A surface that mixes greasy, flexible methionines with polar side chains and exposed backbone poses a chemical problem: a binder must cover the hydrophobic parts without leaving polar groups buried and unpaired. The target here, a DUF3347 domain-containing protein from Sphingobacteriaceae, offers such a surface to a helical minibinder of 83 residues.

Target sequence: MKNLLIALSLSGFVYSAYACTNANTQQNITETTIVQAENNPEFADAKINAVYQSYIALKNALVANDNALGTSASKALVVAAKEAGLNLKNLNAVANAKNVDAKRAKFNELSLELVDVFKANKLAKGVVYKQYCPMANSNKGGFWLASEKKVRNPYYGDKMMSCGSVKEEIK

Starting binder sequence: NPPSPSEEEEEERERIKNILADEIMALIFIILEIKKKGKSKKAEEIIAIISEIILILLELLKEYADEEFVDAAYQMFESALNA

All structures and outcomes here are computed rather than measured, and real binding may differ.

The first variant changes methionine 25 to arginine in the binder's first helix, where the methionine lies against the target's Met135, Tyr156 and Met160. After this mutation, predicted affinity is higher. Arg25 keeps the Tyr156 and Met160 contacts and hydrogen-bonds to target Asn139, although binder Leu32 leaves Met160. This partly polar spot may be a poor home for a bulky hydrophobic side chain. The mutation is kept.

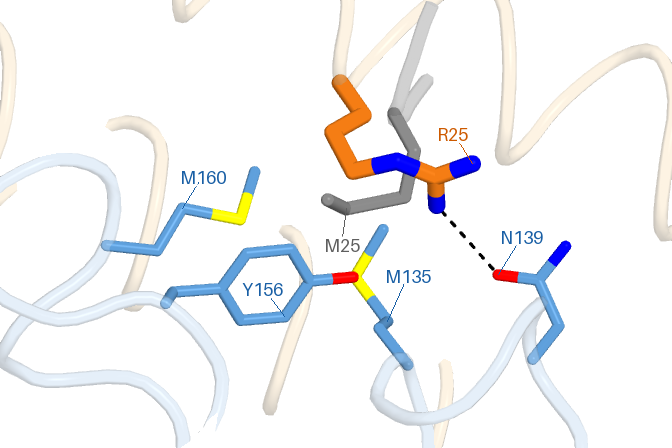
Methionine 25 to arginine, with the old side chain gray, the new one orange, and target Met135, Asn139, Tyr156 and Met160 blue. Only one of the repeated predictions is pictured each time, with dashes for its possible hydrogen bonds; the text goes by what most predictions agree on, which may be fewer bonds.

In the second helix, isoleucine 46 to valine is paired with isoleucine 56 to tyrosine. Ile46 rests on target Thr21, while Ile56 grazes target Ala7 and Leu10. Predicted binding strength seems about level with the best design so far. Val46 scarcely reaches Thr21, and Tyr56 contacts and hydrogen-bonds to target Asn3, so a loss may offset a gain. Neither is kept.

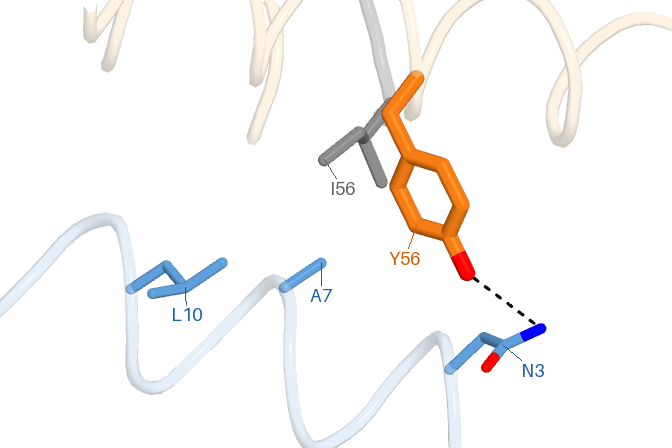
Isoleucine 56 to tyrosine, with target Asn3, Ala7 and Leu10.

Another variant combines isoleucine 34 to glutamine, in the first helix, with glutamate 68 to tryptophan, in the third. Ile34 touches target Tyr18; Glu68 lies against target Tyr132 and forms a salt bridge with target Lys167. Following these mutations, the modelled complex is far less stable, and the binder cannot be placed reliably. Trading a charge pair for a bulky ring could be responsible, but either mutation may contribute. Both are dropped.

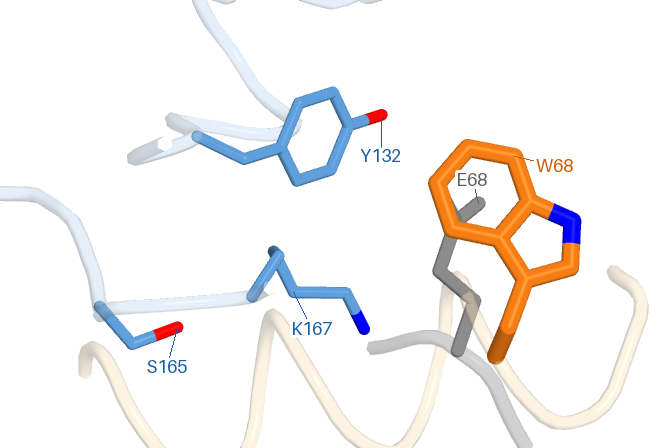
Glutamate 68 to tryptophan, with target Tyr132, Ser165 and Lys167.

Next come lysine 36 to leucine and phenylalanine 69 to threonine. Lys36, in the first helix, brushes target Gln27, while Phe69, in the third, covers target Pro134, Met135 and Asn139. The predicted verdict is far worse binding. Leu36 skims target Gln26, Thr69 hardly reaches Pro134 and Met135, and binder Arg25 and Phe29 lose contacts too. Threonine is probably too small to replace the ring. Neither is retained.

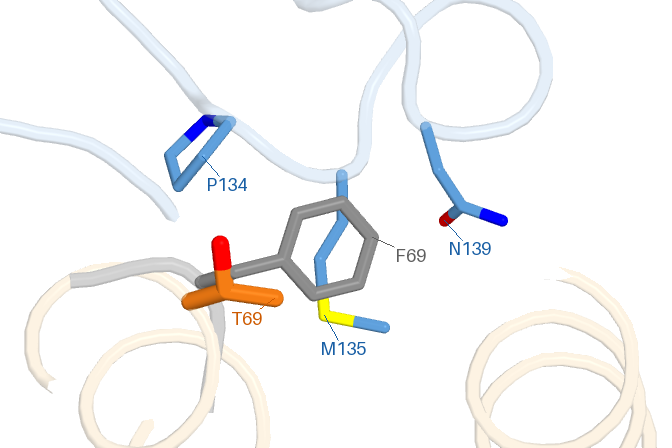
Phenylalanine 69 to threonine, with target Pro134, Met135 and Asn139.

Lysine 36 to leucine is then tried with isoleucine 34 to tyrosine, replacing the residues beside target Gln27 and Tyr18, respectively. The pair makes little difference to predicted binding and is not kept. Neither new side chain holds a lasting target contact. Leu36 being tolerated here points to the loss of Phe69 as the previous variant's problem. The Tyr18 contact also looks dispensable, which casts more suspicion on the earlier replacement of Glu68.

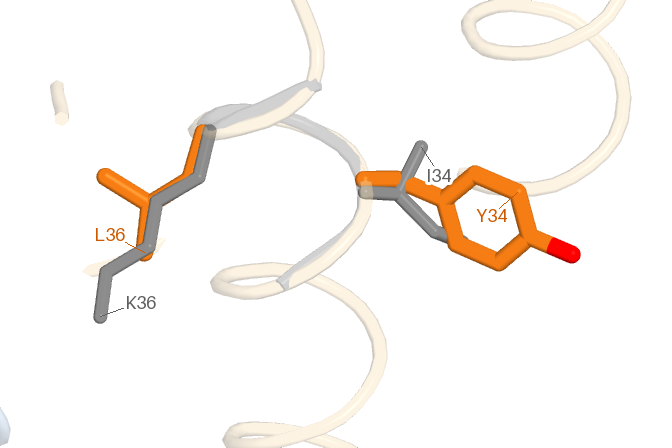
Isoleucine 34 to tyrosine and lysine 36 to leucine, with the old binder overlaid on the new pose and no target residue near enough to draw.

Lysine 36 to isoleucine now accompanies phenylalanine 69 to leucine, again altering the faint contact with target Gln27 and the ring over target Pro134, Met135 and Asn139. The prediction is a large regression from the best design so far. Ile36 finds no steady partner, and Leu69 reaches Pro134 and Met135 but not Asn139. The binder shifts, losing contacts with target Leu4, Leu8 and Ser11. Hydrophobicity alone seems insufficient at position 69, where a broad, flat shape may matter. Both are discarded.

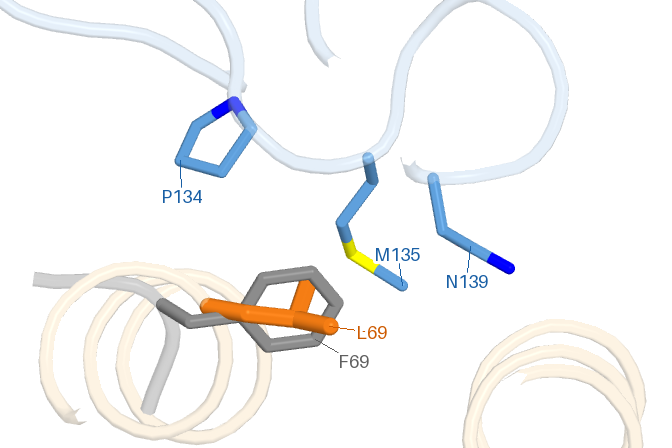
Phenylalanine 69 to leucine, with target Pro134, Met135 and Asn139.

In the first helix, asparagine 18 to threonine comes with leucine 32 to isoleucine. Asn18 hydrogen-bonds to target Asn139, and Leu32 leans on target Lys159. After these mutations, expected affinity is lower. Thr18 only grazes Asn139, Ile32 moves to target Met160, and the shifted binder loses contacts near the target's N-terminus. The missing hydrogen bond may matter, as may adding two beta-branched residues, which suit helices less well. Neither is kept.

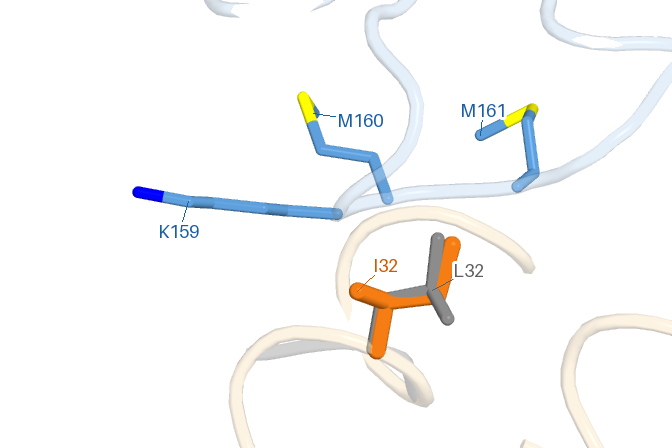
Leucine 32 to isoleucine, with target Lys159, Met160 and Met161 and the old binder overlaid on the new pose.

The same helix next receives aspartate 22 to asparagine and isoleucine 28 to alanine. Asp22 hydrogen-bonds to target Asn139, and Ile28 touches target Met160. Computed binding strength seems higher than for the best design so far. Both contacts survive, binder Ala72 and Ala73 settle onto target Met135, and binder Gln75 hydrogen-bonds to the backbone of target Gly164. Less bulk or less charge may let the third helix sit closer. Both are carried forward.

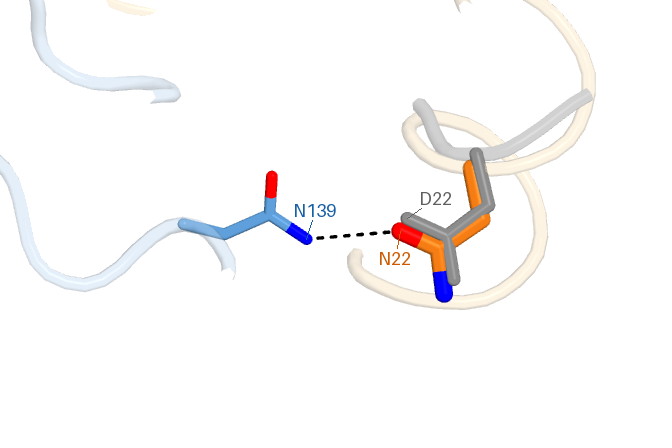
Aspartate 22 to asparagine, with target Asn139.

Lysine 17 to arginine and isoleucine 30 to arginine also lie in the first helix. Lys17 just reaches target Asn139, whereas Ile30 rests against target Tyr15 and Tyr18. Following the pair, the complex is predicted to be more stable. In a shifted pose, Arg17 hydrogen-bonds to the backbone of Asn139, and Arg30 has no consistent partner. The new bond is a plausible cause, though the two effects cannot be separated. Both are kept.

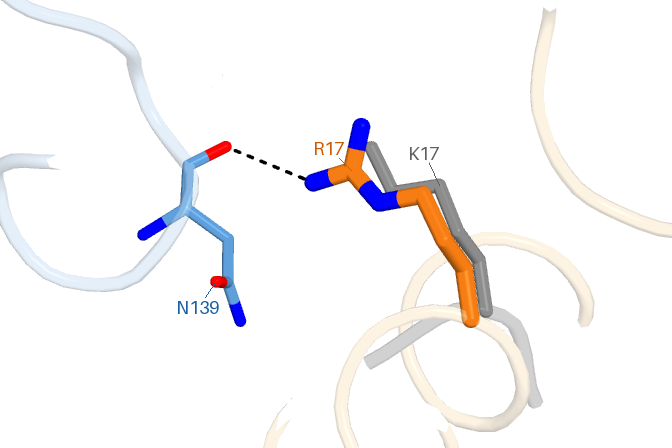
Lysine 17 to arginine, with target Asn139.

Asparagine 22 to aspartate and arginine 25 to methionine restore two starting residues. At this point Asn22 hydrogen-bonds to target Asn139 and Arg25 lies on target Tyr156. The computed call is worse binding. Asp22 keeps the bond and Met25 touches target Met135, Tyr156 and Met161, but binder Ser79 loses its hydrogen bond to target Ser162. The result agrees with the earlier preference against Met25, though the restored charge may contribute. Neither reversal is kept.

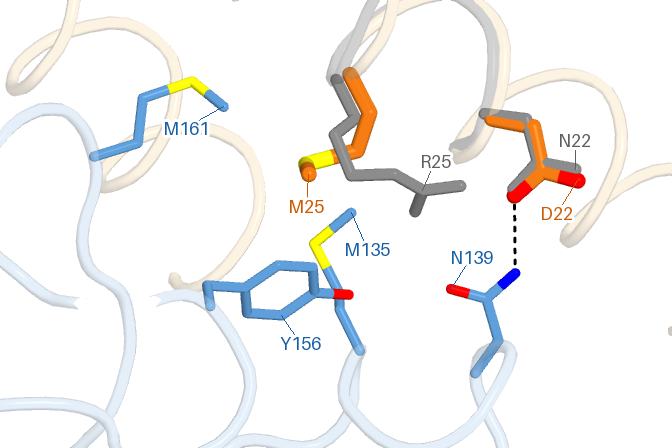
Arginine 25 to methionine and asparagine 22 to aspartate, with target Met135, Asn139, Tyr156 and Met161.

Arginine 25 to alanine is combined with phenylalanine 29 to glutamate, one helical turn away. The old residues contact target Tyr156 and Met160, respectively. Together the mutations make the binder bind better in the prediction. Ala25 lightly brushes target Met135 and Met161, and the pose shifts to bring binder Glu29 and Leu32 against Met161 and binder Ala72 against target Cys163. Removing bulk may let this target loop fit more snugly. Both are adopted.

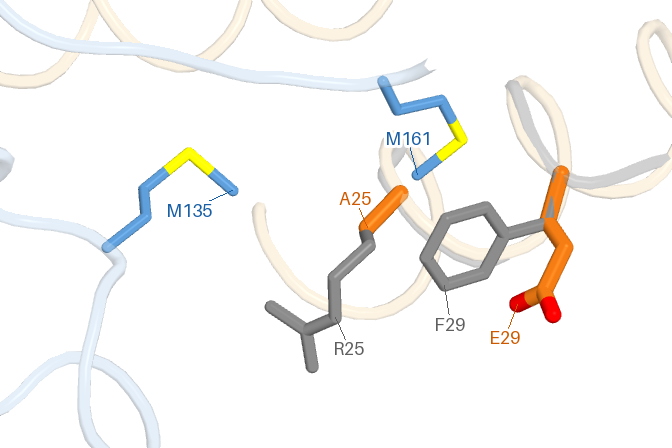
Arginine 25 to alanine and phenylalanine 29 to glutamate, with target Met135 and Met161 and the old binder overlaid on the new pose.

Alanine 21 to leucine, in the first helix, joins glutamate 52 to aspartate, in the second. Ala21 grazes target Met135 and Asn139; Glu52 skims target Leu10, Ser11 and Val14. Predicted binding falls far below the best design so far. Leu21 presses on Met135 and Asn139, Asp52 loses touch, and the binder shifts, breaking the backbone bond made by its Arg17. The leucine may act as a wedge. Both are dropped.

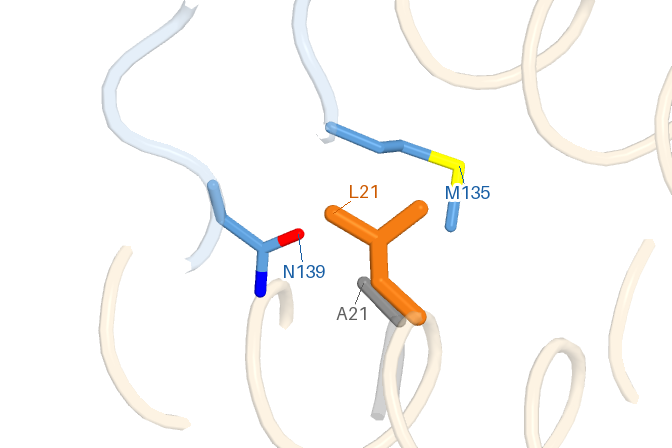
Alanine 21 to leucine, with target Met135 and Asn139.

Another variant carries alanine 25 to tryptophan and, in the third helix, alanine 80 to methionine. Ala25 is in slight contact with target Met135 and Met161, and Ala80 sits against Met161. After these mutations, predicted affinity is far lower. No trustworthy pose emerges, so contacts cannot explain the loss, but crowding at either position is plausible. Both alanines stay.

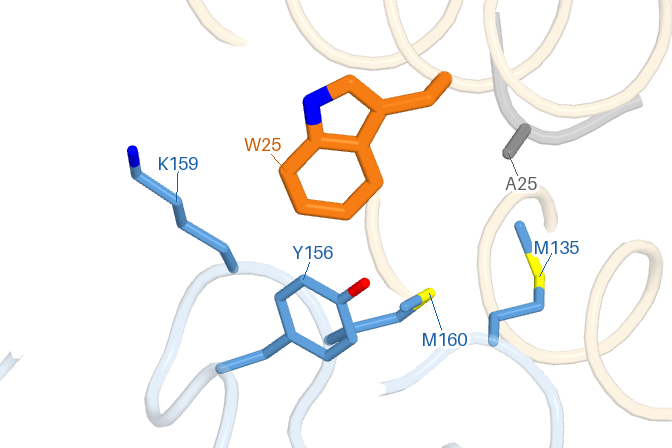
Alanine 25 to tryptophan, with target Met135, Tyr156, Lys159 and Met160.

Serine 51 to lysine and glutamate 52 to glutamine alter neighbours in the second helix. Both old residues graze target Val14, and Glu52 also skims target Leu10 and Ser11. Following the pair, the computed complex is far less stable, with no dependable pose. Such faint contacts do not explain so large a loss, though the move toward positive charge might. Neither is kept.

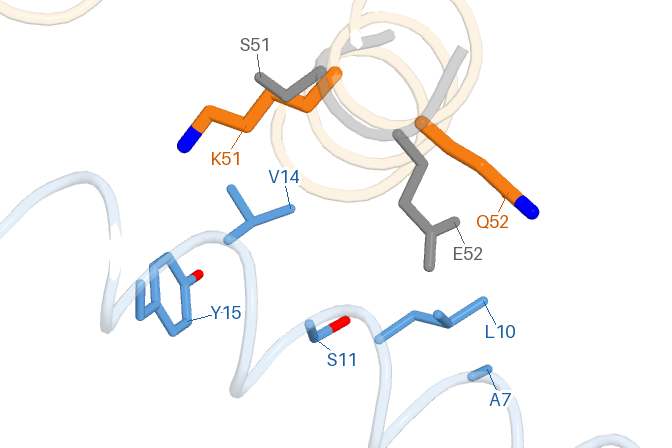
Serine 51 to lysine and glutamate 52 to glutamine, overlaid on the earlier design's pose, with target Ala7, Leu10, Ser11, Val14 and Tyr15.

In the third helix, glutamine 75 to glutamate comes with asparagine 82 to leucine. Gln75 touches target Cys163 and hydrogen-bonds to the backbone of target Gly164; Asn82 brushes target Thr21, Asn22 and Thr25. The predicted verdict is far worse binding. Glu75 bonds to target Ser162 instead, Leu82 finds no lasting contact, and the shift pulls binder Leu32 off target Met160 and Met161. Glutamate lacks glutamine's hydrogen-bond donor, which may explain the rearrangement. Both are discarded.

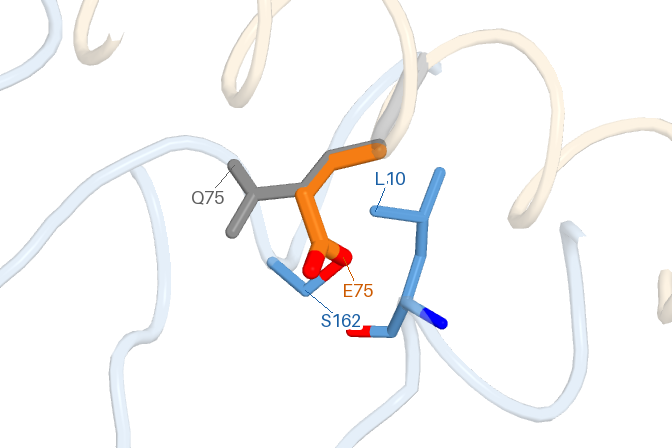
Glutamine 75 to glutamate, with target Leu10 and Ser162 and the old binder overlaid on the new pose.

The best design overall differs from the start by Arg17, Asn22, Ala25, Ala28, Glu29 and Arg30. It is predicted to bind far better than the starting design, through a confidently modelled interface.

Final binder sequence: NPPSPSEEEEEERERIRNILANEIAALAERILEIKKKGKSKKAEEIIAIISEIILILLELLKEYADEEFVDAAYQMFESALNA

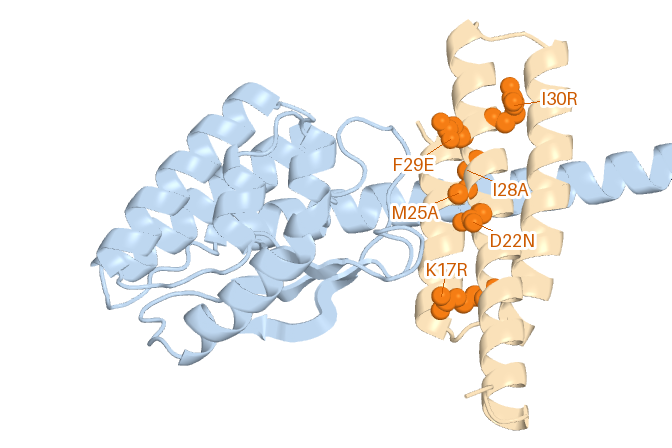
The whole final complex, with the target pale blue, the binder pale orange, and side chains that differ from the start as orange spheres.

The predictions favor a binder that holds the target's loops with its first and third helices. In the first, polar residues at 17, 18 and 22 gather around target Asn139. Small residues at 21, 25 and 28 appear to allow a close fit, while Glu29 and Leu32 meet target Met161. In the third, the favored set is an acid at 68 for target Lys167, an aromatic ring at 69 over target Pro134 and Met135, and a neutral amide at 75 for the backbone of target Gly164. Binder Met76 and Ser79, never varied, add contacts with target Met161 and hydrogen bonds to the backbone of target Ser162.

The predictions disfavor bulky hydrophobic residues at binder positions 21, 25 and possibly 80, smaller side chains at 69, a negative charge at 75, and the changes tried at 51 and 52. Because nearly all mutations come in pairs, most of these preferences remain inferences.